# Substitutions in a nanobody against a bacterial thioredoxin family protein

The surface we are looking at is a patch of loops and a short stretch of helix on a bacterial thioredoxin family protein. It mixes charged side chains with aromatic and aliphatic ones, and a nanobody covers it with both its CDR loops and its framework.

Here is the target: MKEVKLFMFDGCPHCRRAQELIDAILAEHPEYARVPLTVIDERLHPEVADQHDYYYVPTLFVGGEKLMEGAPSREAIEKVFARAVEA

And here is the starting nanobody: QVQLQESGGGLVQPGGSLRLSCAASGDVFKIRWVGWYRQSPGKQRELVATIDSDDDTYHVYSVKGRFTISRENAKNAWYLQMNSLKPEDTGVYYCHAKLFGGGGSWGQGTQVTVSS

Predicted complex (target, then binder):
């Protein structure tokens, strides 16, 4: 099982939508609730953000692999959590 | 690459003012947003304020109304105007530039000391 990292900043509309979708997916899929989820505000933690290769927020990583970047979709986020539990 | 250099720090009495400057060179076109951070003795570096390419600003609660972040595009420079300074504002102030395409750059810091 791998960690999921979400890069965002407070006040970002797409980031808010991504978090809403994550909340909905976790409510529908209890098996995903055990996945370690780390939410990183790139403005509060630039030292972490600078170590990851991405252009836009929101961005989701599973381990070191970027799986979603930019405008979120339910399908992309579901794939993120499915990938994280496959380990 | 982007290089940042801070200036404008110094010793000031409580209630005084300072203006910090952050000058950028190199691939300045890649800068997505700039932030000022500070590190007080014995503490972790903390956010103070940010400004993005649309001039949208954010200031943390402890400095809101006293500090103002701004920029001057013609000079590739960012500023932190610090008014009504308190001893609690003492620390090393850093600018940070977040870049499109990943990564970021830090300046070397400028010392601000607020003391009687």
């Amino acid at each position: 099982m791998k960690e999921v990292k979400l890069f965002m900043f407070d006040g970002c509309p797409h980031c808010r939508r991504a978090q809403e979708l994550i909340d909905a997916i976790l409510a529908e899929h209890p098996e995903y609730a055990r996945v370690p989820l780390t939410v990183i505000d790139e403005r509060l933690h630039p030292e972490v953000a600078d170590q990851h290769d991405y252009y836009y927020v929101p961005t989701l990583f599973v381990g070191g692999e970027k799986l979603m970047e930019g405008a979120p979709s339910r399908e992309a986020i579901e794939k993120v959590f499915a990938r994280a539990v496959e380990a | 690459q982007v290089q940042l250099q801070e200036s404008g720090g110094g010793l000031v009495q409580p209630g005084g003012s300072l203006r910090l400057s952050c000058a950028a060179s190199g691939d300045v076109f890649k800068i997505r947003w700039v932030g000022w951070y500070r590190q007080s003795p014995g503490k972790q570096r903390e956010l103070v304020a940010t400004i993005d390419s649309d001039d949208d600003t954010y200031h943390v609660y402890s400095v809101k109304g006293r500090f103002t972040i701004s920029r001057e595009n013609a000079k590739n420079a960012w500023y932190l105007q610090m008014n009504s300074l308190k001893p609690e504002d003492t620390g090393v102030y850093y600018c940070h530039a977040k870049l499109f395409g990943g990564g970021g750059s830090w300046g070397q810091g400028t010392q601000v000391t607020v003391s009687s």

We number each chain sequentially, with no antibody scheme. Every structure and binding effect here is computed rather than measured.

At the outset, the binder's R32, W33, Y37, L47 and T50 gather around target residues E42 to P46. Its H96, K98 and W106 meet the helix bearing P46, A49 and D50, and CDR3 continues to the target's Y54. Each variant carries a single binder substitution and is compared with the parent sequence, meaning the best design so far.

## G104S

We begin with G104S, and predicted binding deteriorates relative to the parent sequence. This CDR3 glycine only grazes the target's D50, yet with serine the complex cannot be modelled reliably. Glycine may allow a backbone shape that serine finds less comfortable.

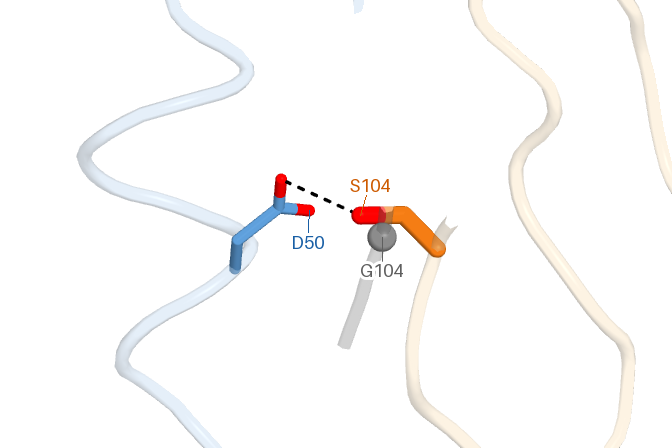
G104S beside target D50, with the old side chain in gray, the new one in orange and the target in blue. Throughout, dashed lines are the polar contacts of just the one model drawn; the text follows the consensus of the predictions, so the two can differ.

## G103S

We try G103S, and binding holds steady, per the model. The CDR3 glycine brushes the target's D50 and H52, whereas serine rests against D50, and the binder's K98 gains a hydrogen bond to the backbone of target A49. These additions bring no apparent advantage, so we keep glycine.

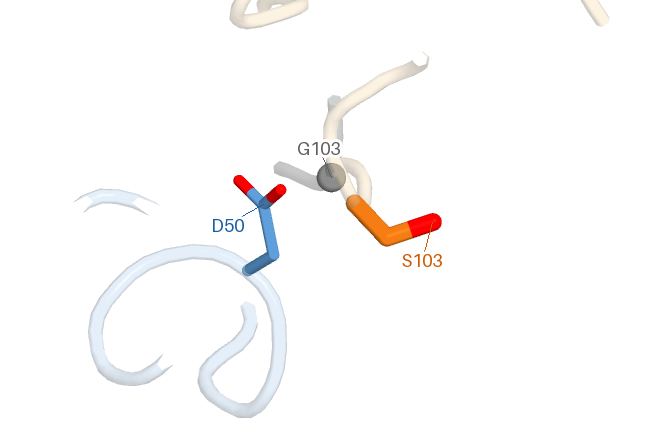
G103S with target D50.

## F100L

Modelling F100L suggests unchanged binding. In CDR3, leucine sits more snugly against the target's Y55 than phenylalanine does, but the binder's R32 comes close to the like-charged target R43. The two effects may cancel, and phenylalanine stays.

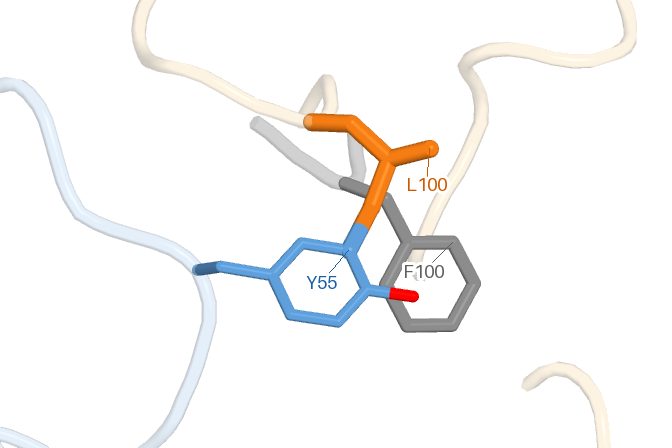
F100L with target Y55.

## G104F

The bottom line on G104F is that predicted binding is unaffected. The ring lies against the target's D50, which also gains contact with binder H96 and a hydrogen bond from binder W106. So a large side chain can fit here, but we have no reason to adopt it.

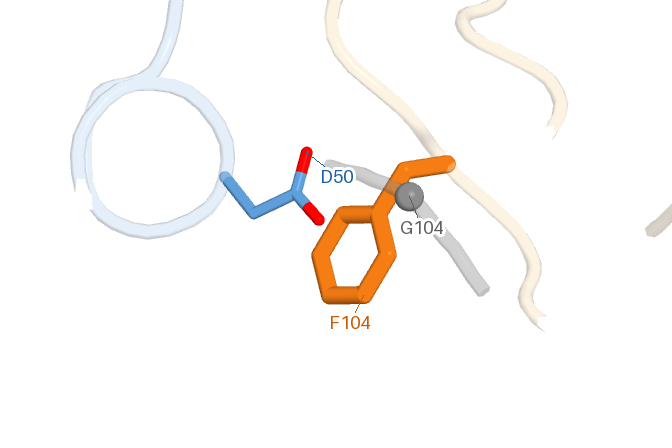
G104F with target D50.

## R32Y

R32Y, in CDR1, is predicted to favor binding. Arginine forms a salt bridge with the target's E42; tyrosine hydrogen-bonds to that glutamate and also leans against it. Meanwhile, binder K98 settles against target D50. Tyrosine plausibly suits this spot because it keeps a polar partner for E42 without placing a positive charge near the target's R43. This variant becomes the parent sequence.

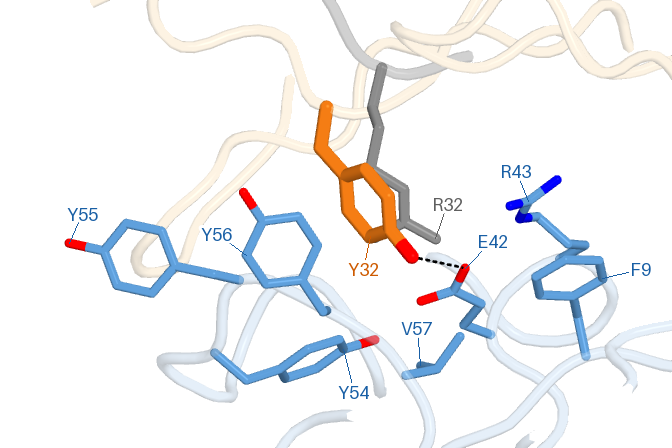
R32Y among target F9, E42, R43 and Y54 to V57.

## K98Y

With K98Y, we likely have a far poorer binder than the parent sequence. The CDR3 lysine lies along the target's A49, D50 and Y54, and tyrosine leaves us without a trustworthy docked structure. A rigid ring probably cannot follow the same path, and it removes a positive charge near D50.

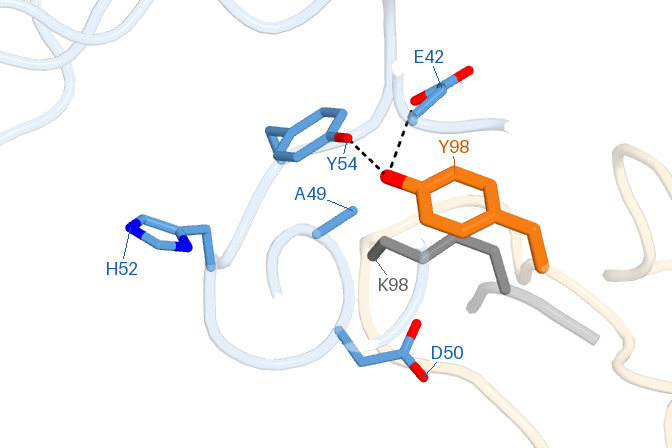
K98Y with target E42, A49, D50, H52 and Y54.

## K98W

Next is K98W, and predicted binding deteriorates sharply. Again the model cannot place the binder with any certainty. Both aromatics suggest that the space by target A49, D50 and Y54 suits a slender, flexible cation, although we cannot separate shape from charge. Lysine stays.

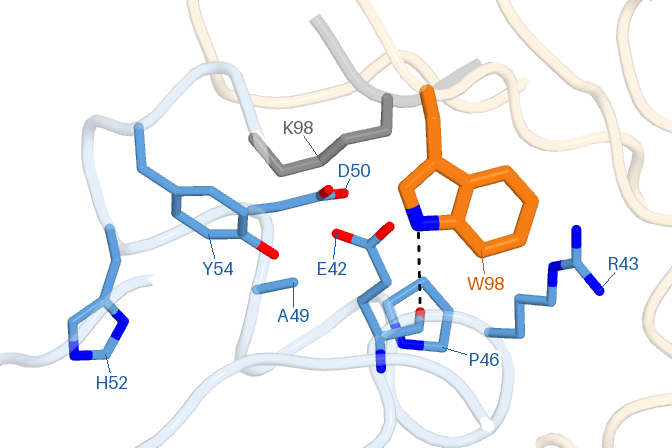
K98W with nearby target residues, including A49, D50 and Y54.

## G104S alongside Y32

We try G104S on the current parent sequence, and binding drops steeply, per the model. Once more, a glycine that scarcely reaches target D50 gives way to serine, and the docking becomes uncertain. Having Y32 in the binder does not rescue this substitution.

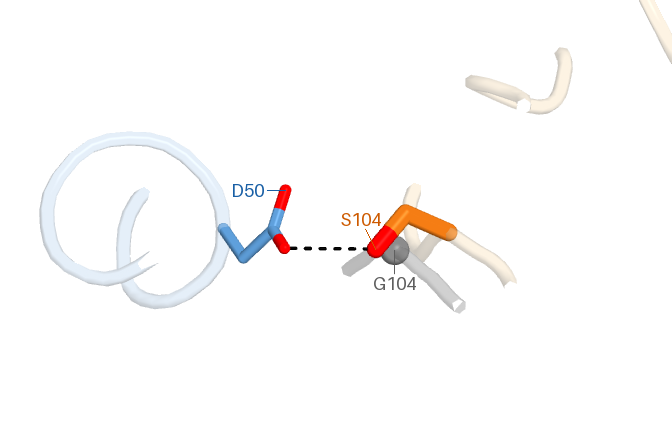
G104S in the Y32 binder, with target D50.

## S105F

Modelling S105F suggests poorer binding. Serine and phenylalanine alike make only glancing contact with the target's D50 from this CDR3 position, so the contacts do not explain the loss. We keep serine.

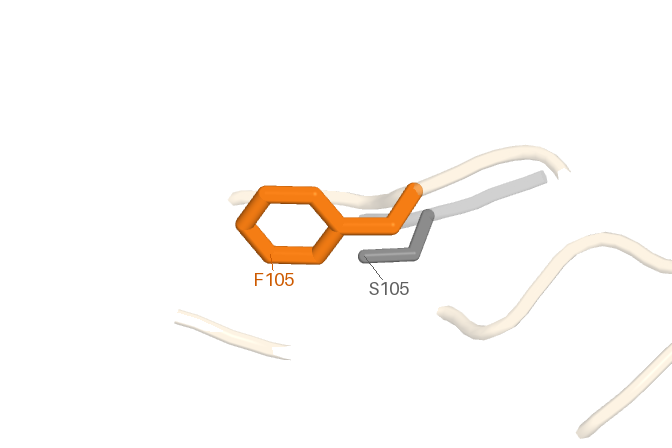
S105F, with no target residue close enough to be drawn.

## W33Y

For W33Y, the verdict is poorer predicted binding. In CDR1, tryptophan covers the target's E42 and R43 and hydrogen-bonds to E42. Tyrosine covers both too, but bonds to the E42 backbone. Elsewhere, the hydrogen bonds from binder Y32 to target E42 and from binder G101 to target Y54 disappear. Perhaps satisfying the new hydroxyl shifts the binder away from those partners.

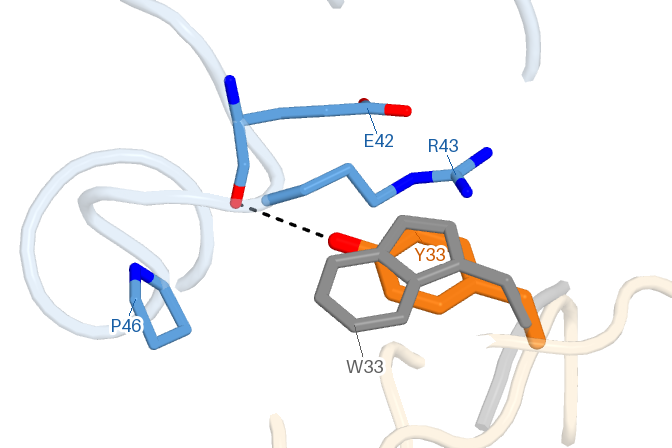
W33Y with target E42, R43 and P46.

## G101T

G101T, in CDR3, is predicted to strongly disfavor binding. In the parent sequence, this glycine makes a backbone-to-backbone hydrogen bond with the target's Y54; with threonine, no dependable complex emerges. A branched side chain may obstruct the close approach or the backbone shape that this bond needs.

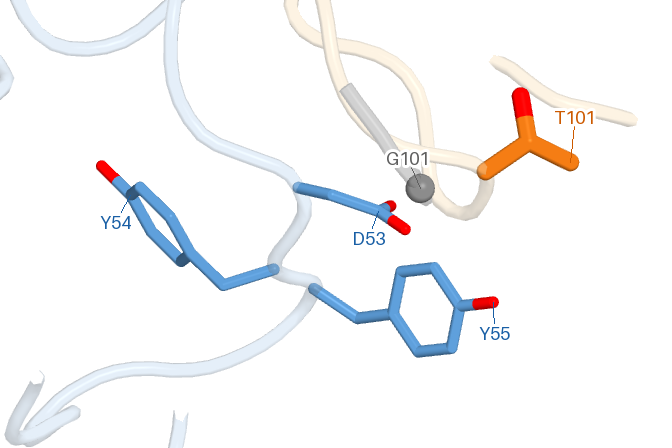
G101T with target D53, Y54 and Y55.

## G104Y

G104Y likely gives a poorer binder than the parent sequence. Tyrosine presses against the target's D50, and binder W106 gains a hydrogen bond to that aspartate. But binder K98 loses its close fit with target A49 and D50, and binder G103 loses its backbone hydrogen bond to D50. The new contacts seem to come at the neighbors' expense.

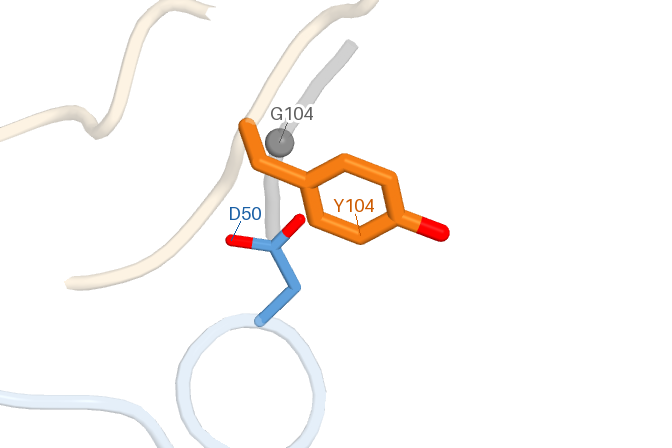
G104Y with target D50.

## T50K

With T50K, predicted binding deteriorates greatly. The binder's T50, in CDR2, nestles against the target's R43 and hydrogen-bonds to it, whereas the lysine variant has no well-defined placement. A longer, positive side chain beside an arginine plausibly brings both crowding and repulsion.

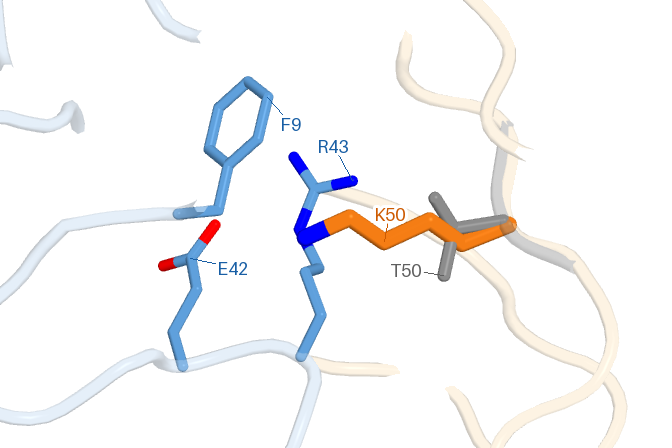
T50K laid onto the parent sequence's pose, with target F9, E42 and R43.

## G102P

We try G102P, and binding rises markedly, per the model. In the current parent sequence, this CDR3 glycine only skims the target's D50, H52, D53 and Y54. Proline sits directly against D53. Its ring also restricts the backbone, so it may hold the loop in a shape suited to binding. We carry P102 forward with Y32.

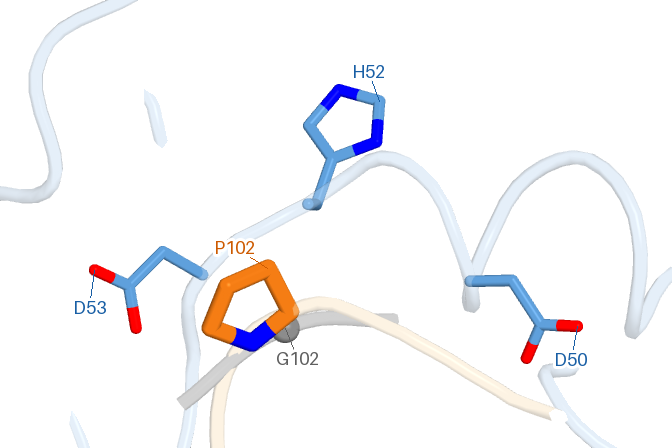
G102P with target D50, H52 and D53.

## G104N

Modelling G104N suggests much poorer binding. Where glycine hardly meets the target's D50, asparagine rests against it and forms a hydrogen bond, and binder F100 gains contact with target Y56. These contacts do not account for the loss, which may instead lie in the loop's conformation. Glycine stays.

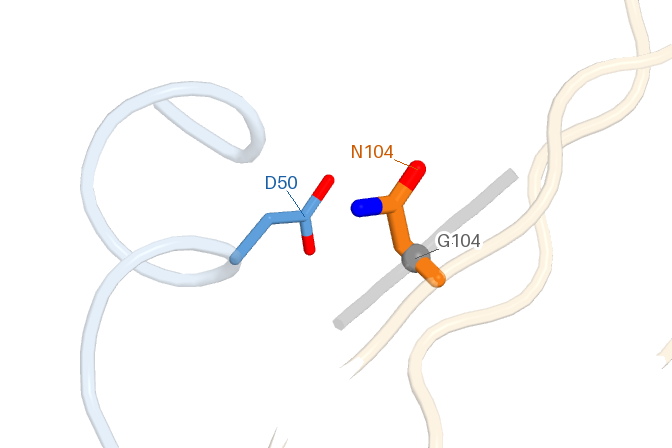
G104N with target D50.

## H96Q

The bottom line on H96Q is far poorer predicted binding. At the base of CDR3, histidine lies against the target's P46 and hydrogen-bonds to its D50. With glutamine, the model reaches no convincing arrangement. Glutamine can form hydrogen bonds too, so the flat ring and its geometry probably matter.

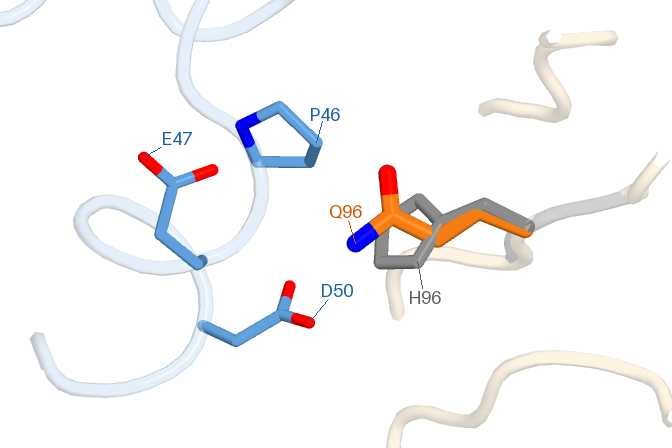
H96Q laid onto the parent sequence's pose, with target P46, E47 and D50.

## T50K alongside P102

T50K, now in the P102 parent sequence, is predicted to weigh heavily against binding. We again give up threonine's close fit and hydrogen bond with the target's R43, and again the docking is unreliable. The gain in CDR3 does not appear to compensate for lysine here.

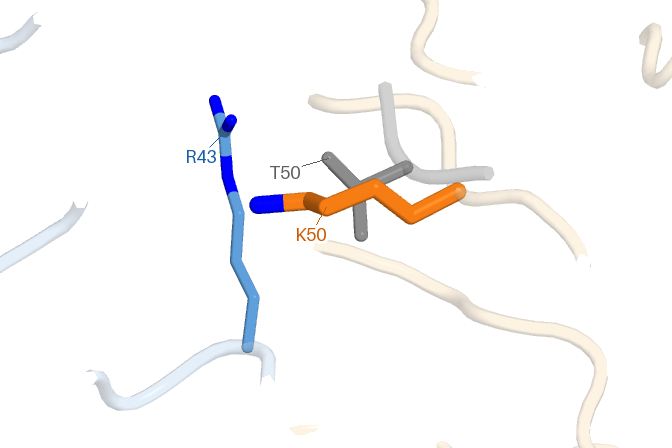
T50K in the P102 binder, with target R43.

## W33F

W33F likely gives a better binder than the parent sequence. Phenylalanine gives up tryptophan's hydrogen bond to the target's E42 but still covers E42 and R43, and binder H96 now fits against target D50. Given the earlier tyrosine result, we can infer that a compact ring without a hydroxyl suits this site, and that the hydrogen bond is dispensable. We keep F33.

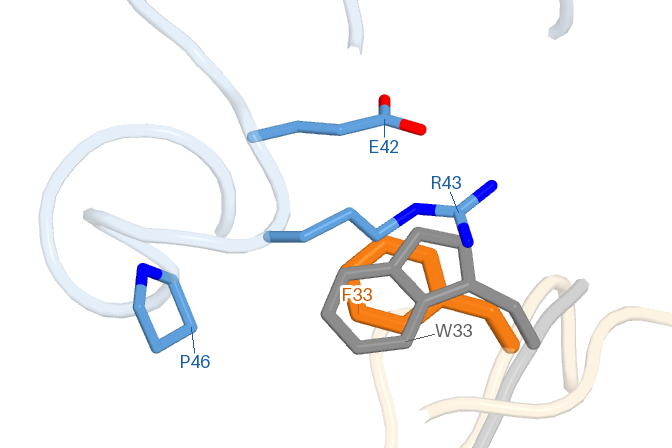
W33F with target E42, R43 and P46.

## What this target wants from a binder

Our best design combines R32Y, G102P and W33F. It is predicted to bind far better than the starting nanobody, and its interface is modelled with confidence.

Here is its sequence: QVQLQESGGGLVQPGGSLRLSCAASGDVFKIYFVGWYRQSPGKQRELVATIDSDDDTYHVYSVKGRFTISRENAKNAWYLQMNSLKPEDTGVYYCHAKLFGPGGSWGQGTQVTVSS

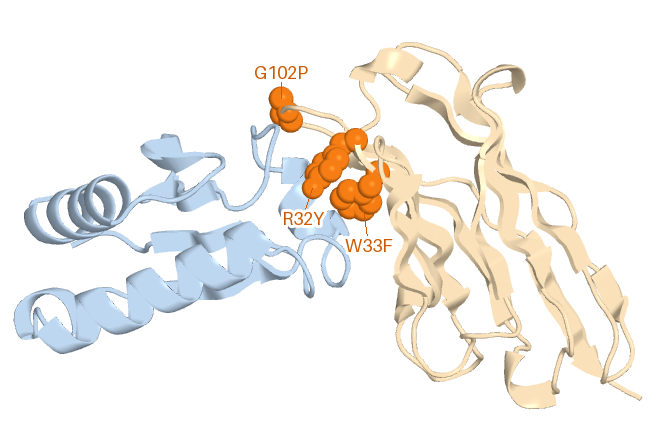
The final complex, with the target in pale blue, the binder in pale orange and the side chains that differ from the start as orange spheres.

Around the target's E42 and R43, the predictions favor neutral binder side chains: tyrosine at 32 to hydrogen-bond with E42, phenylalanine at 33 to cover both residues, and a small, polar threonine at 50 to partner R43. The binder's framework Y37, L47 and W106 add contacts across target R43, L44 and P46, although no variant tests them.

At the target's helix, the predictions favor the binder's H96 ring against P46 and D50, and its flexible K98 along A49, D50 and Y54. Further along CDR3, phenylalanine or leucine at 100 serves beside target Y55, and proline at 102 suits target D53. The binder's G101 and G103 make backbone hydrogen bonds to target Y54 and D50, though serine at 103 is tolerated in the starting design.

The predictions argue against tyrosine at binder position 33, lysine at 50, glutamine at 96, aromatics at 98, threonine at 101 and phenylalanine at 105. At 104 they favor keeping glycine: phenylalanine is neutral in the starting design, and every other replacement tried fares worse, even when it adds contacts with the target's D50.